Interviewer: The target is a bacterial GIY-YIG domain-containing protein: MKQFYYIYVLRSLKDEKNYTGYTKNLKLRFEQHTNGEVESTRNRRPLVLIYFEGCLNQQDAMHREKYLKTHYGIMYLKNRLKQWSNEGSNLI

The starting nanobody, numbered sequentially along its chain, is: QVQLVESGGGLVQPGGRLRLSCAASGFTFSSYYMQWYRQSPGTERELVAAINSSGSRTDYGDSVKGRFTISRDNAKTTVYLEMNSLKPEDTATYYCSATEIFGRYWGRGTQVTVSS

Backbone model:
Amino acid sequence: MKQFYYIYVLRSLKDEKNYTGYTKNLKLRFEQHTNGEVESTRNRRPLVLIYFEGCLNQQDAMHREKYLKTHYGIMYLKNRLKQWSNEGSNLI
Amino acid sequence: QVQLVESGGGLVQPGGRLRLSCAASGFTFSSYYMQWYRQSPGTERELVAAINSSGSRTDYGDSVKGRFTISRDNAKTTVYLEMNSLKPEDTATYYCSATEIFGRYWGRGTQVTVSS
Repeated sequence: MKQFYYIYVLRSLKDEKNYTGYTKNLKLRFEQHTNGEVESTRNRRPLVLIYFEGCLNQQDAMHREKYLKTHYGIMYLKNRLKQWSNEGSNLI
Repeated sequence: QVQLVESGGGLVQPGGRLRLSCAASGFTFSSYYMQWYRQSPGTERELVAAINSSGSRTDYGDSVKGRFTISRDNAKTTVYLEMNSLKPEDTATYYCSATEIFGRYWGRGTQVTVSS
């Protein structure tokens, strides 16, 4: 069975800032964030998944996560999500 | 059509207790993470309690920890909030929320008023 490795971006509806992470199980990891099991986001709930990427190699995914946390990666993501961001936060 | 309907709110004296219920329909309830939020006029919505899809893990806001208990009954598609030792600062509209990775739903809320 093929194993995808995911890079994901959450938006906090509380502080309107992003969180970038890596996981092998996107659904489980989102559950962990939602239920307060991730310290860095526990006090930033509610959280919304706004972006994810998947690939079949773990090192490629980890490298991508590292890139998306750099200045250039943050700018890339701003441009990639420009239309969503221009619609404002989806506080509904 | 998704529905979340809260009930059990009301007026109660300080030190009292209430049990809120949230009846859910229109989605696969056992796949959703459930939460209670509350909001007083002029404030942001505040997380009160969270429970995972199976009910095996819970979390609470600091101001209610030890006094409130969240639980769920997946067979009845209902989530509960047991509120004990109620204080005037617990006065708020309480909202049920259902979340999965691609969606979030809110109920209309139920009023809880703690006052002498």

Designer: Every structure and change in binding here is a computational prediction, not an observation.

Interviewer: The first trial is F102E, in CDR3, where the phenylalanine rests against the target's L49 and F52. I only have budget for variants predicted to improve binding. Does it qualify?

Designer: It doesn't; predicted binding falls sharply, and the nanobody has no reliable placement. Those strand residues are hydrophobic, so a charged glutamate probably pays to shed water and gets little back.

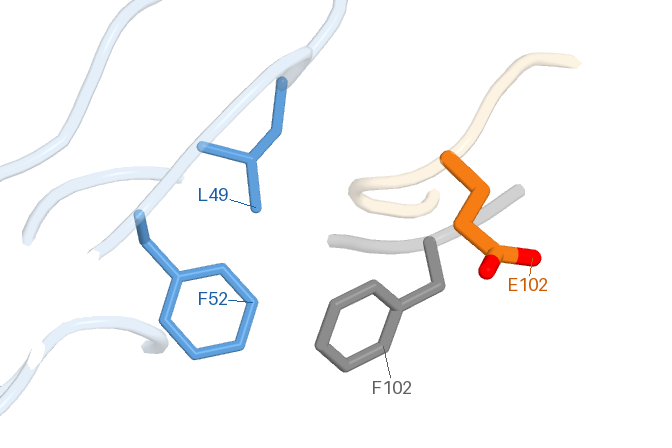
F102E laid onto the earlier design's pose near target L49 and F52, with the old side chain gray, the new one orange and target residues blue. Here and below, any dashes link polar atoms that lie close in one sampled model; a bond that most other predictions lack is treated as absent in the text.

Interviewer: Also in CDR3, E100 only grazes the target's F30. Is E100L likely to strengthen binding?

Designer: No, it probably weakens it greatly, leaving no convincing bound arrangement. That faint contact doesn't explain the loss. The glutamate may help shape the loop or suit an exposed position.

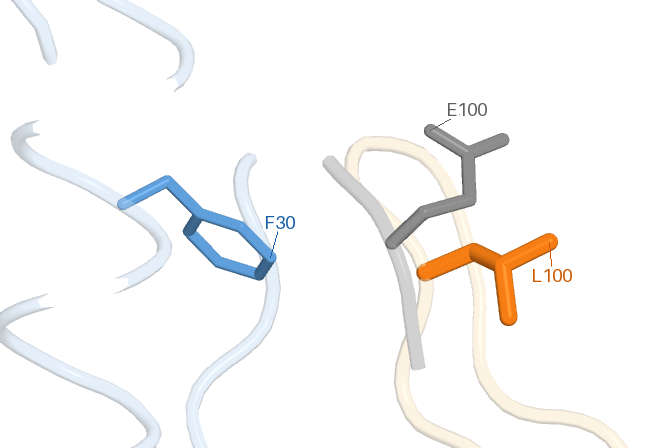
E100L beside target F30.

Interviewer: In CDR2, R57 lies against the target's E37 and forms a salt bridge with it. What's the predicted effect of R57I?

Designer: Negative. The complex becomes uncertain. Isoleucine offers a carboxylate no polar partner, and may be a poor neighbor for this loop.

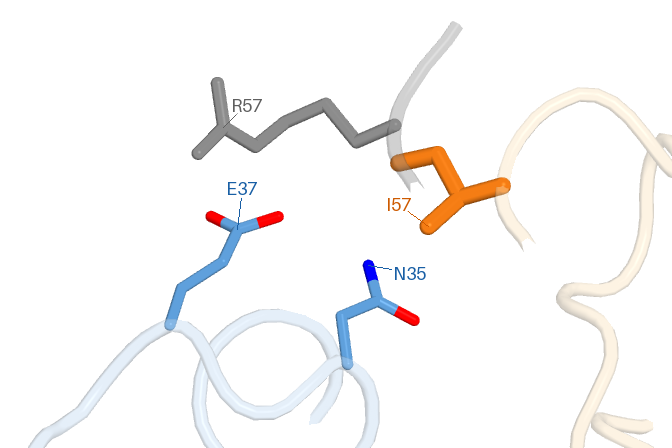
R57I with target N35 and E37.

Interviewer: Y33, in CDR1, leans on F30, E31 and T34 in a target helix. What's your verdict on Y33H: a help, a hindrance, or neither?

Designer: A major predicted hindrance, with no dependable docking. Histidine may keep the bulk of a ring without reproducing tyrosine's fit.

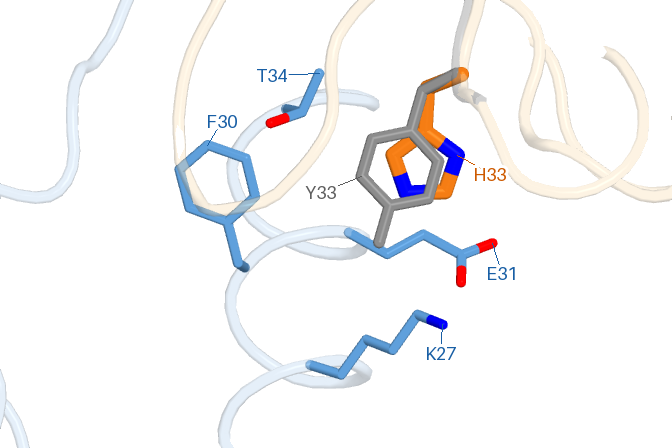
Y33H laid onto the earlier design's pose near target K27, F30, E31 and T34.

Interviewer: D59, in CDR2, forms salt bridges with the target's R42 and R45. Does D59K qualify as a predicted improvement?

Designer: It doesn't; computed binding drops steeply, and the model can't settle on a complex. Putting a positive charge beside those arginines presumably turns attraction into repulsion.

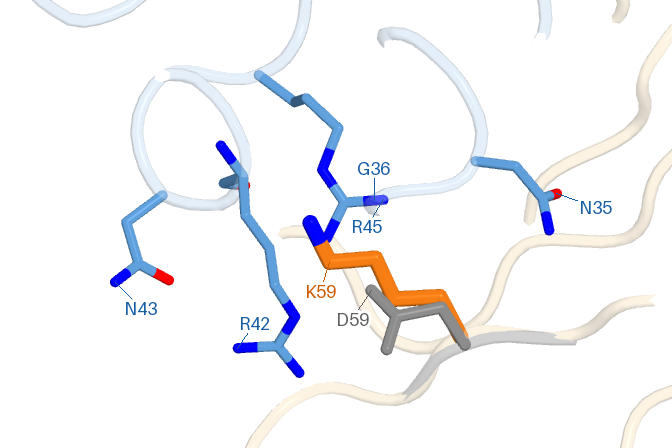
D59K laid onto the earlier design's pose near target N35, G36, R42, N43 and R45.

Interviewer: Back in CDR3, I101 nestles among the target's L26, F30 and L49. Is I101W likely to strengthen binding?

Designer: No, it probably weakens it severely, and no trustworthy placement emerges. The patch is hydrophobic, but tryptophan may be too large for it.

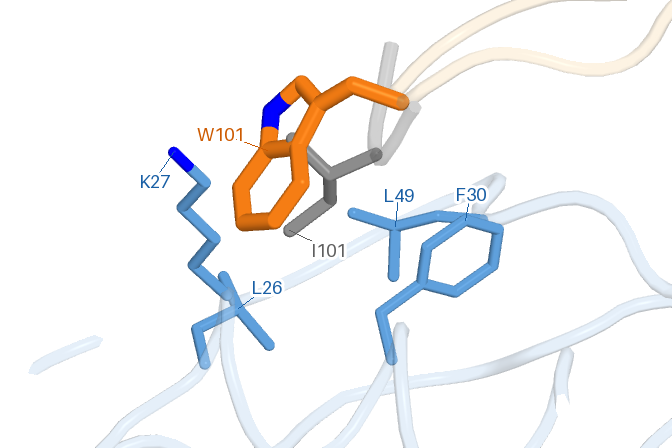
I101W among target L26, K27, F30 and L49.

Interviewer: A50, in CDR2, brushes the target's T34, N35 and R45. What's the computed effect of A50G?

Designer: Neutral. Glycine makes no lasting target contact, while the binder's Y33 gains contact with target N35 and loses F30 and E31. The methyl group seems dispensable, but removing it brings no clear gain, so the starting design remains the current lead.

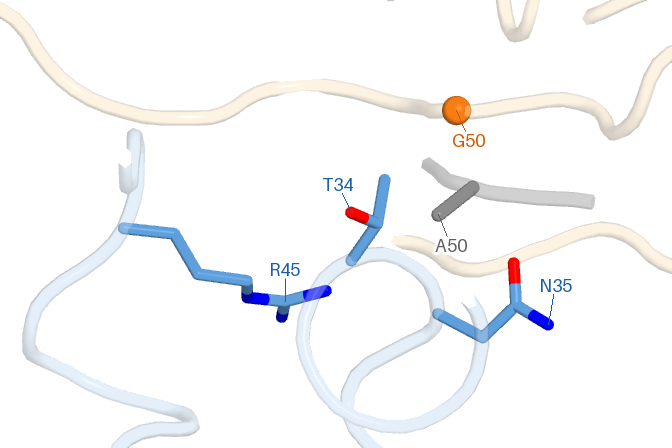
A50G near target T34, N35 and R45.

Interviewer: The next trial is R57N/I101L, changing the arginine paired with target E37 and the isoleucine against target L26, F30 and L49. Help, hindrance, or neither?

Designer: A predicted help, and it becomes the current lead. N57 gives up the salt bridge and only skims target N35 and E37, while L101 keeps the same hydrophobic partners. Leucine's branching may fit better, and asparagine stays polar where isoleucine did not. Neither mutation is tested alone, so I can't divide the credit.

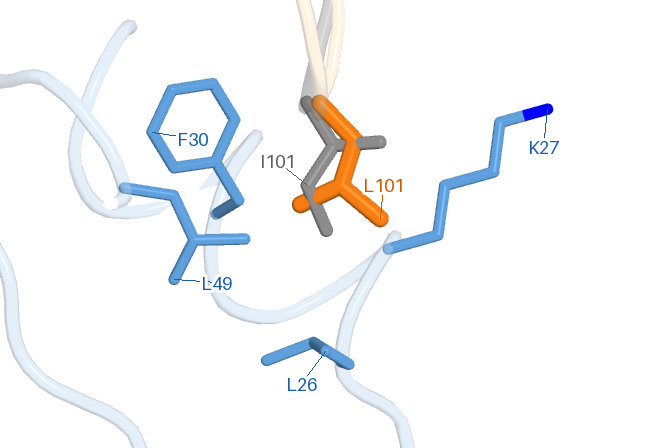
I101L among target L26, K27, F30 and L49.

Interviewer: On that lead, D59N/L101V alters the aspartate bridging target R42 and R45, and the leucine on the hydrophobic patch. Does it earn a place in my budget?

Designer: It doesn't; predicted binding goes far down, with no credible bound structure. Asparagine resembles aspartate in shape but lacks its charge, and valine has less reach than leucine. Either or both could be responsible.

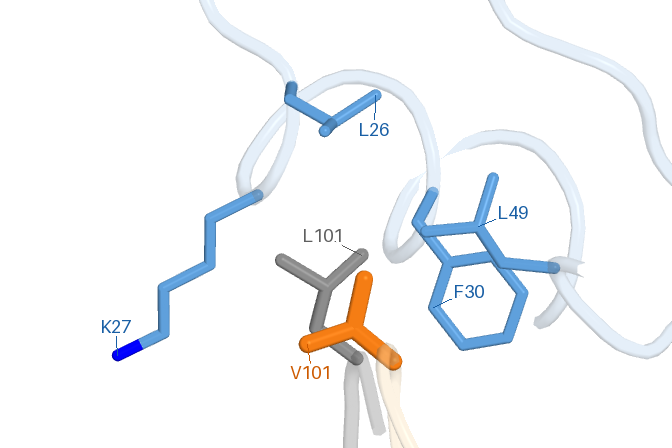
L101V among target L26, K27, F30 and L49.

Interviewer: A50N/F102I replaces the alanine lightly touching target T34, N35 and R45, and the ring against target L49 and F52. Is that likely to strengthen binding?

Designer: No, it probably weakens it a great deal, and the placement is again unreliable. Asparagine may crowd position 50, or isoleucine may be a poor substitute for a broad aromatic face. This trial can't separate them.

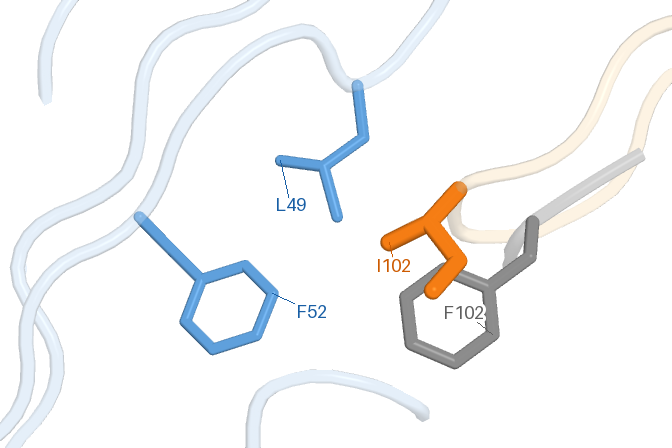
F102I beside target L49 and F52.

Interviewer: T99, in CDR3, sits against the target's F30 and T34. What's the predicted effect of T99V?

Designer: Positive. V99 keeps those partners, and the binder's Q35 gains a hydrogen bond to the backbone of target T34. Valine has nearly threonine's shape, with a methyl in place of the hydroxyl, which probably suits the nonpolar ring of F30. It joins R57N/I101L in the current lead.

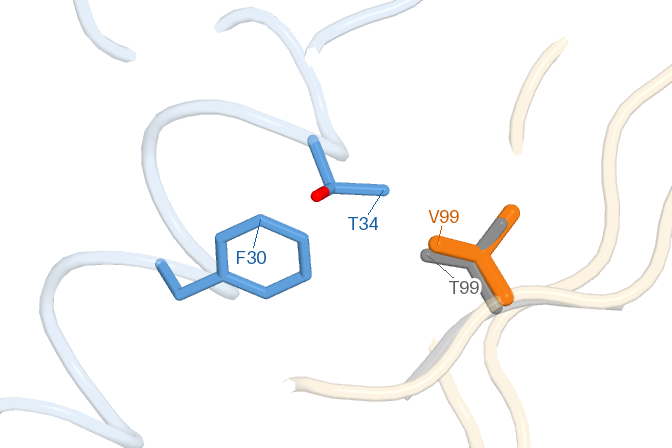
T99V against target F30 and T34.

Interviewer: Y33S replaces the tyrosine lying across target F30, E31 and T34. What's your verdict?

Designer: A help, in the prediction, so it is carried forward. S33 hydrogen-bonds to target E31. The binder's N52 gains contact with E31 and a backbone hydrogen bond with target N35, and its S53 gains a backbone hydrogen bond to E31. Meanwhile, binder Y37, E44 and W106 lose contact with target R45, K14 and P46, respectively.

A small side chain may let CDR2 settle against the helix, as histidine's ring would not. The histidine trial uses an earlier lead, though, so the comparison is imperfect.

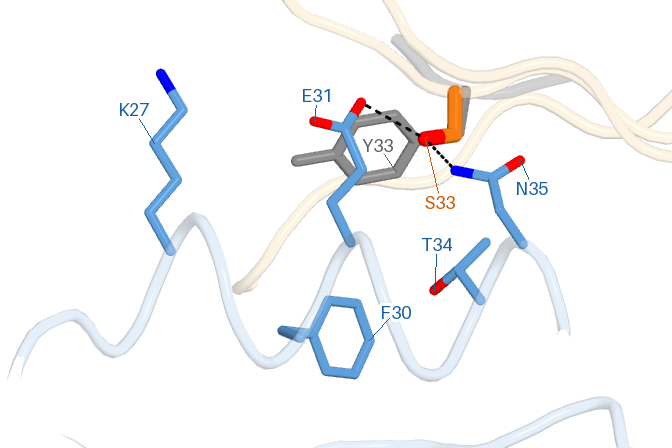
Y33S near target K27, F30, E31, T34 and N35.

Interviewer: Now A50V/S53F, both in CDR2. The alanine grazes target T34, N35 and R45, and the serine hydrogen-bonds to target E31 through backbone and side chain. Does the pair qualify?

Designer: It doesn't; modelled binding is much weaker. V50 still makes only faint contact, and F53 rests against E31 without hydrogen bonding. The binder also loses the S33 bond and N52 contact to E31, and the Q35 bond to target T34. The added bulk probably disrupts this polar network, though neither mutation can be blamed alone.

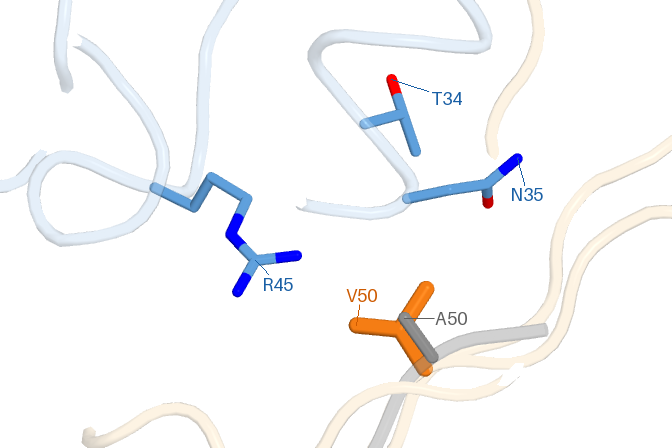
A50V near target T34, N35 and R45.

Interviewer: D59Y puts tyrosine in place of the aspartate paired with target R42 and R45. Is it likely to strengthen binding?

Designer: No, it probably weakens it substantially. Y59 touches target N35, G36, R42 and R45, and binder A50 gains contact with N35, but the salt bridges disappear. So do the backbone hydrogen bonds linking binder N52 to target N35 and binder Y60 to target R42, along with binder F102's contact with target L49. Broader contact apparently can't replace the charge pairing.

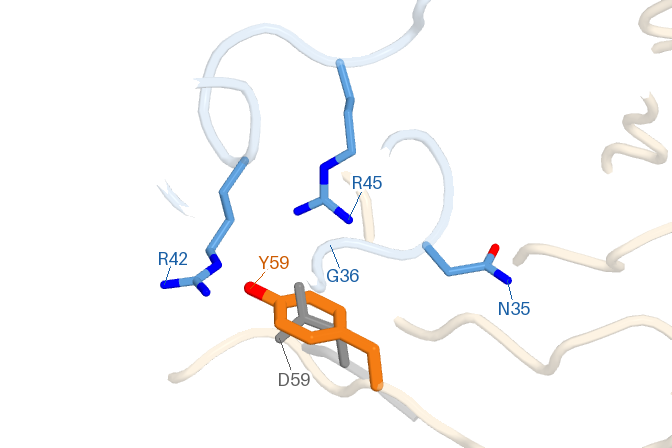
D59Y with target N35, G36, R42 and R45.

Interviewer: D59A/L101V shortens both that aspartate and the leucine against target L26, F30 and L49. What's the expected effect?

Designer: Strongly negative, with no well-defined complex. Like every replacement tried at 59, alanine removes the negative charge, which could suffice to explain it. L101V only appears alongside such changes, so its own effect is unknown.

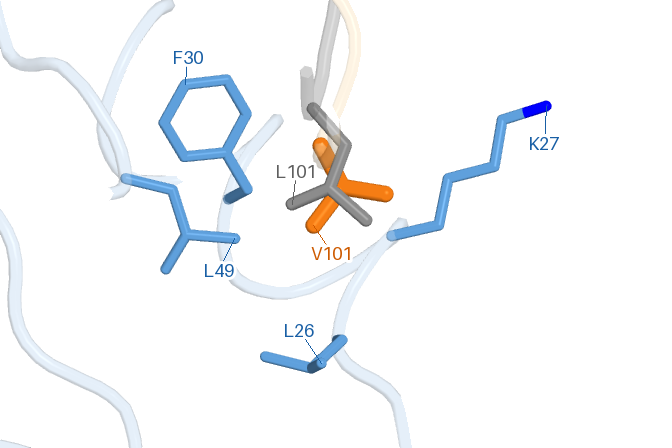
L101V among target L26, K27, F30 and L49.

Interviewer: In N57K/R104I, the asparagine now rests against target E37, and the CDR3 arginine just reaches target P46 and L47. Help, hindrance, or neither?

Designer: A predicted hindrance. K57 makes a salt bridge with target E37 and a backbone hydrogen bond with target N35, while I104 lies against target P46 and V48. Those contacts look favorable and don't explain the decline, which could come from either mutation.

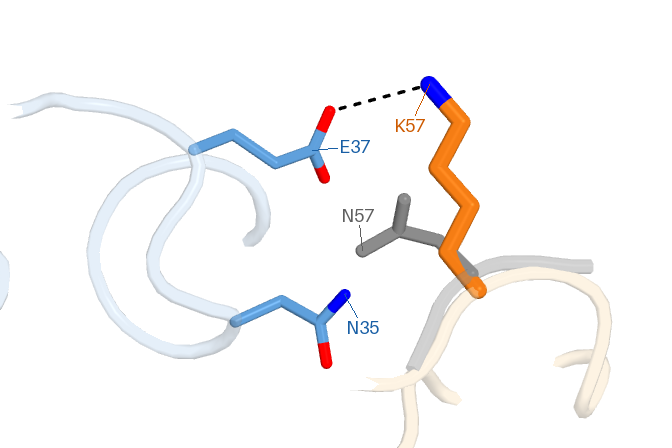
N57K with target N35 and E37.

Interviewer: Which design comes out best overall?

Designer: The one carrying Y33S/R57N/T99V/I101L, with a confidently modelled interface and far better predicted binding than the start: QVQLVESGGGLVQPGGRLRLSCAASGFTFSSYSMQWYRQSPGTERELVAAINSSGSNTDYGDSVKGRFTISRDNAKTTVYLEMNSLKPEDTATYYCSAVELFGRYWGRGTQVTVSS

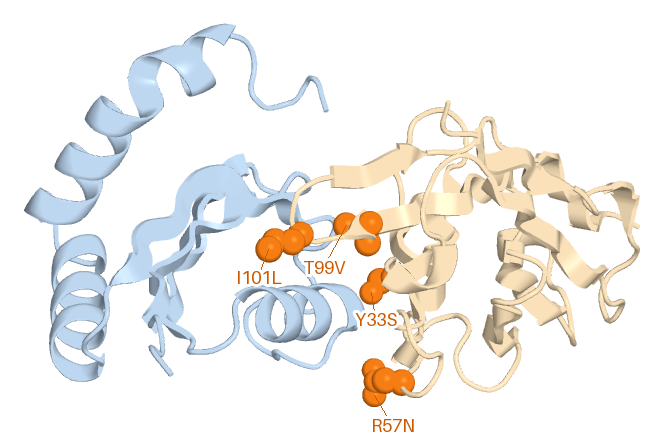
The final complex, with the target pale blue, the binder pale orange and side chains that differ from the start as orange spheres.

Interviewer: So what does this target want from a binder?

Designer: The predictions favor well-fitted hydrophobic side chains in CDR3: valine at 99 against target F30 and T34, leucine at 101 against target L26, F30 and L49, and phenylalanine at 102 against target L49 and F52. Around the target helix they favor compact polar groups, with binder S33, N52 and S53 gathered at target E31, and binder Q35 bonding to the backbone of target T34.

They also favor keeping aspartate at 59, facing target R42 and R45. The framework supports that region, with binder Y60 and D62 engaging R42, binder L47 against R45, and binder Y37 against target P46. Asparagine serves at 57, where a salt bridge appears optional.

The predictions argue against losing the negative charge at 59, or placing glutamate at 102, tryptophan at 101, leucine at 100, isoleucine at 57 or histidine at 33. More tentatively, since the evidence comes from paired mutations, they favor keeping 50 and 53 small.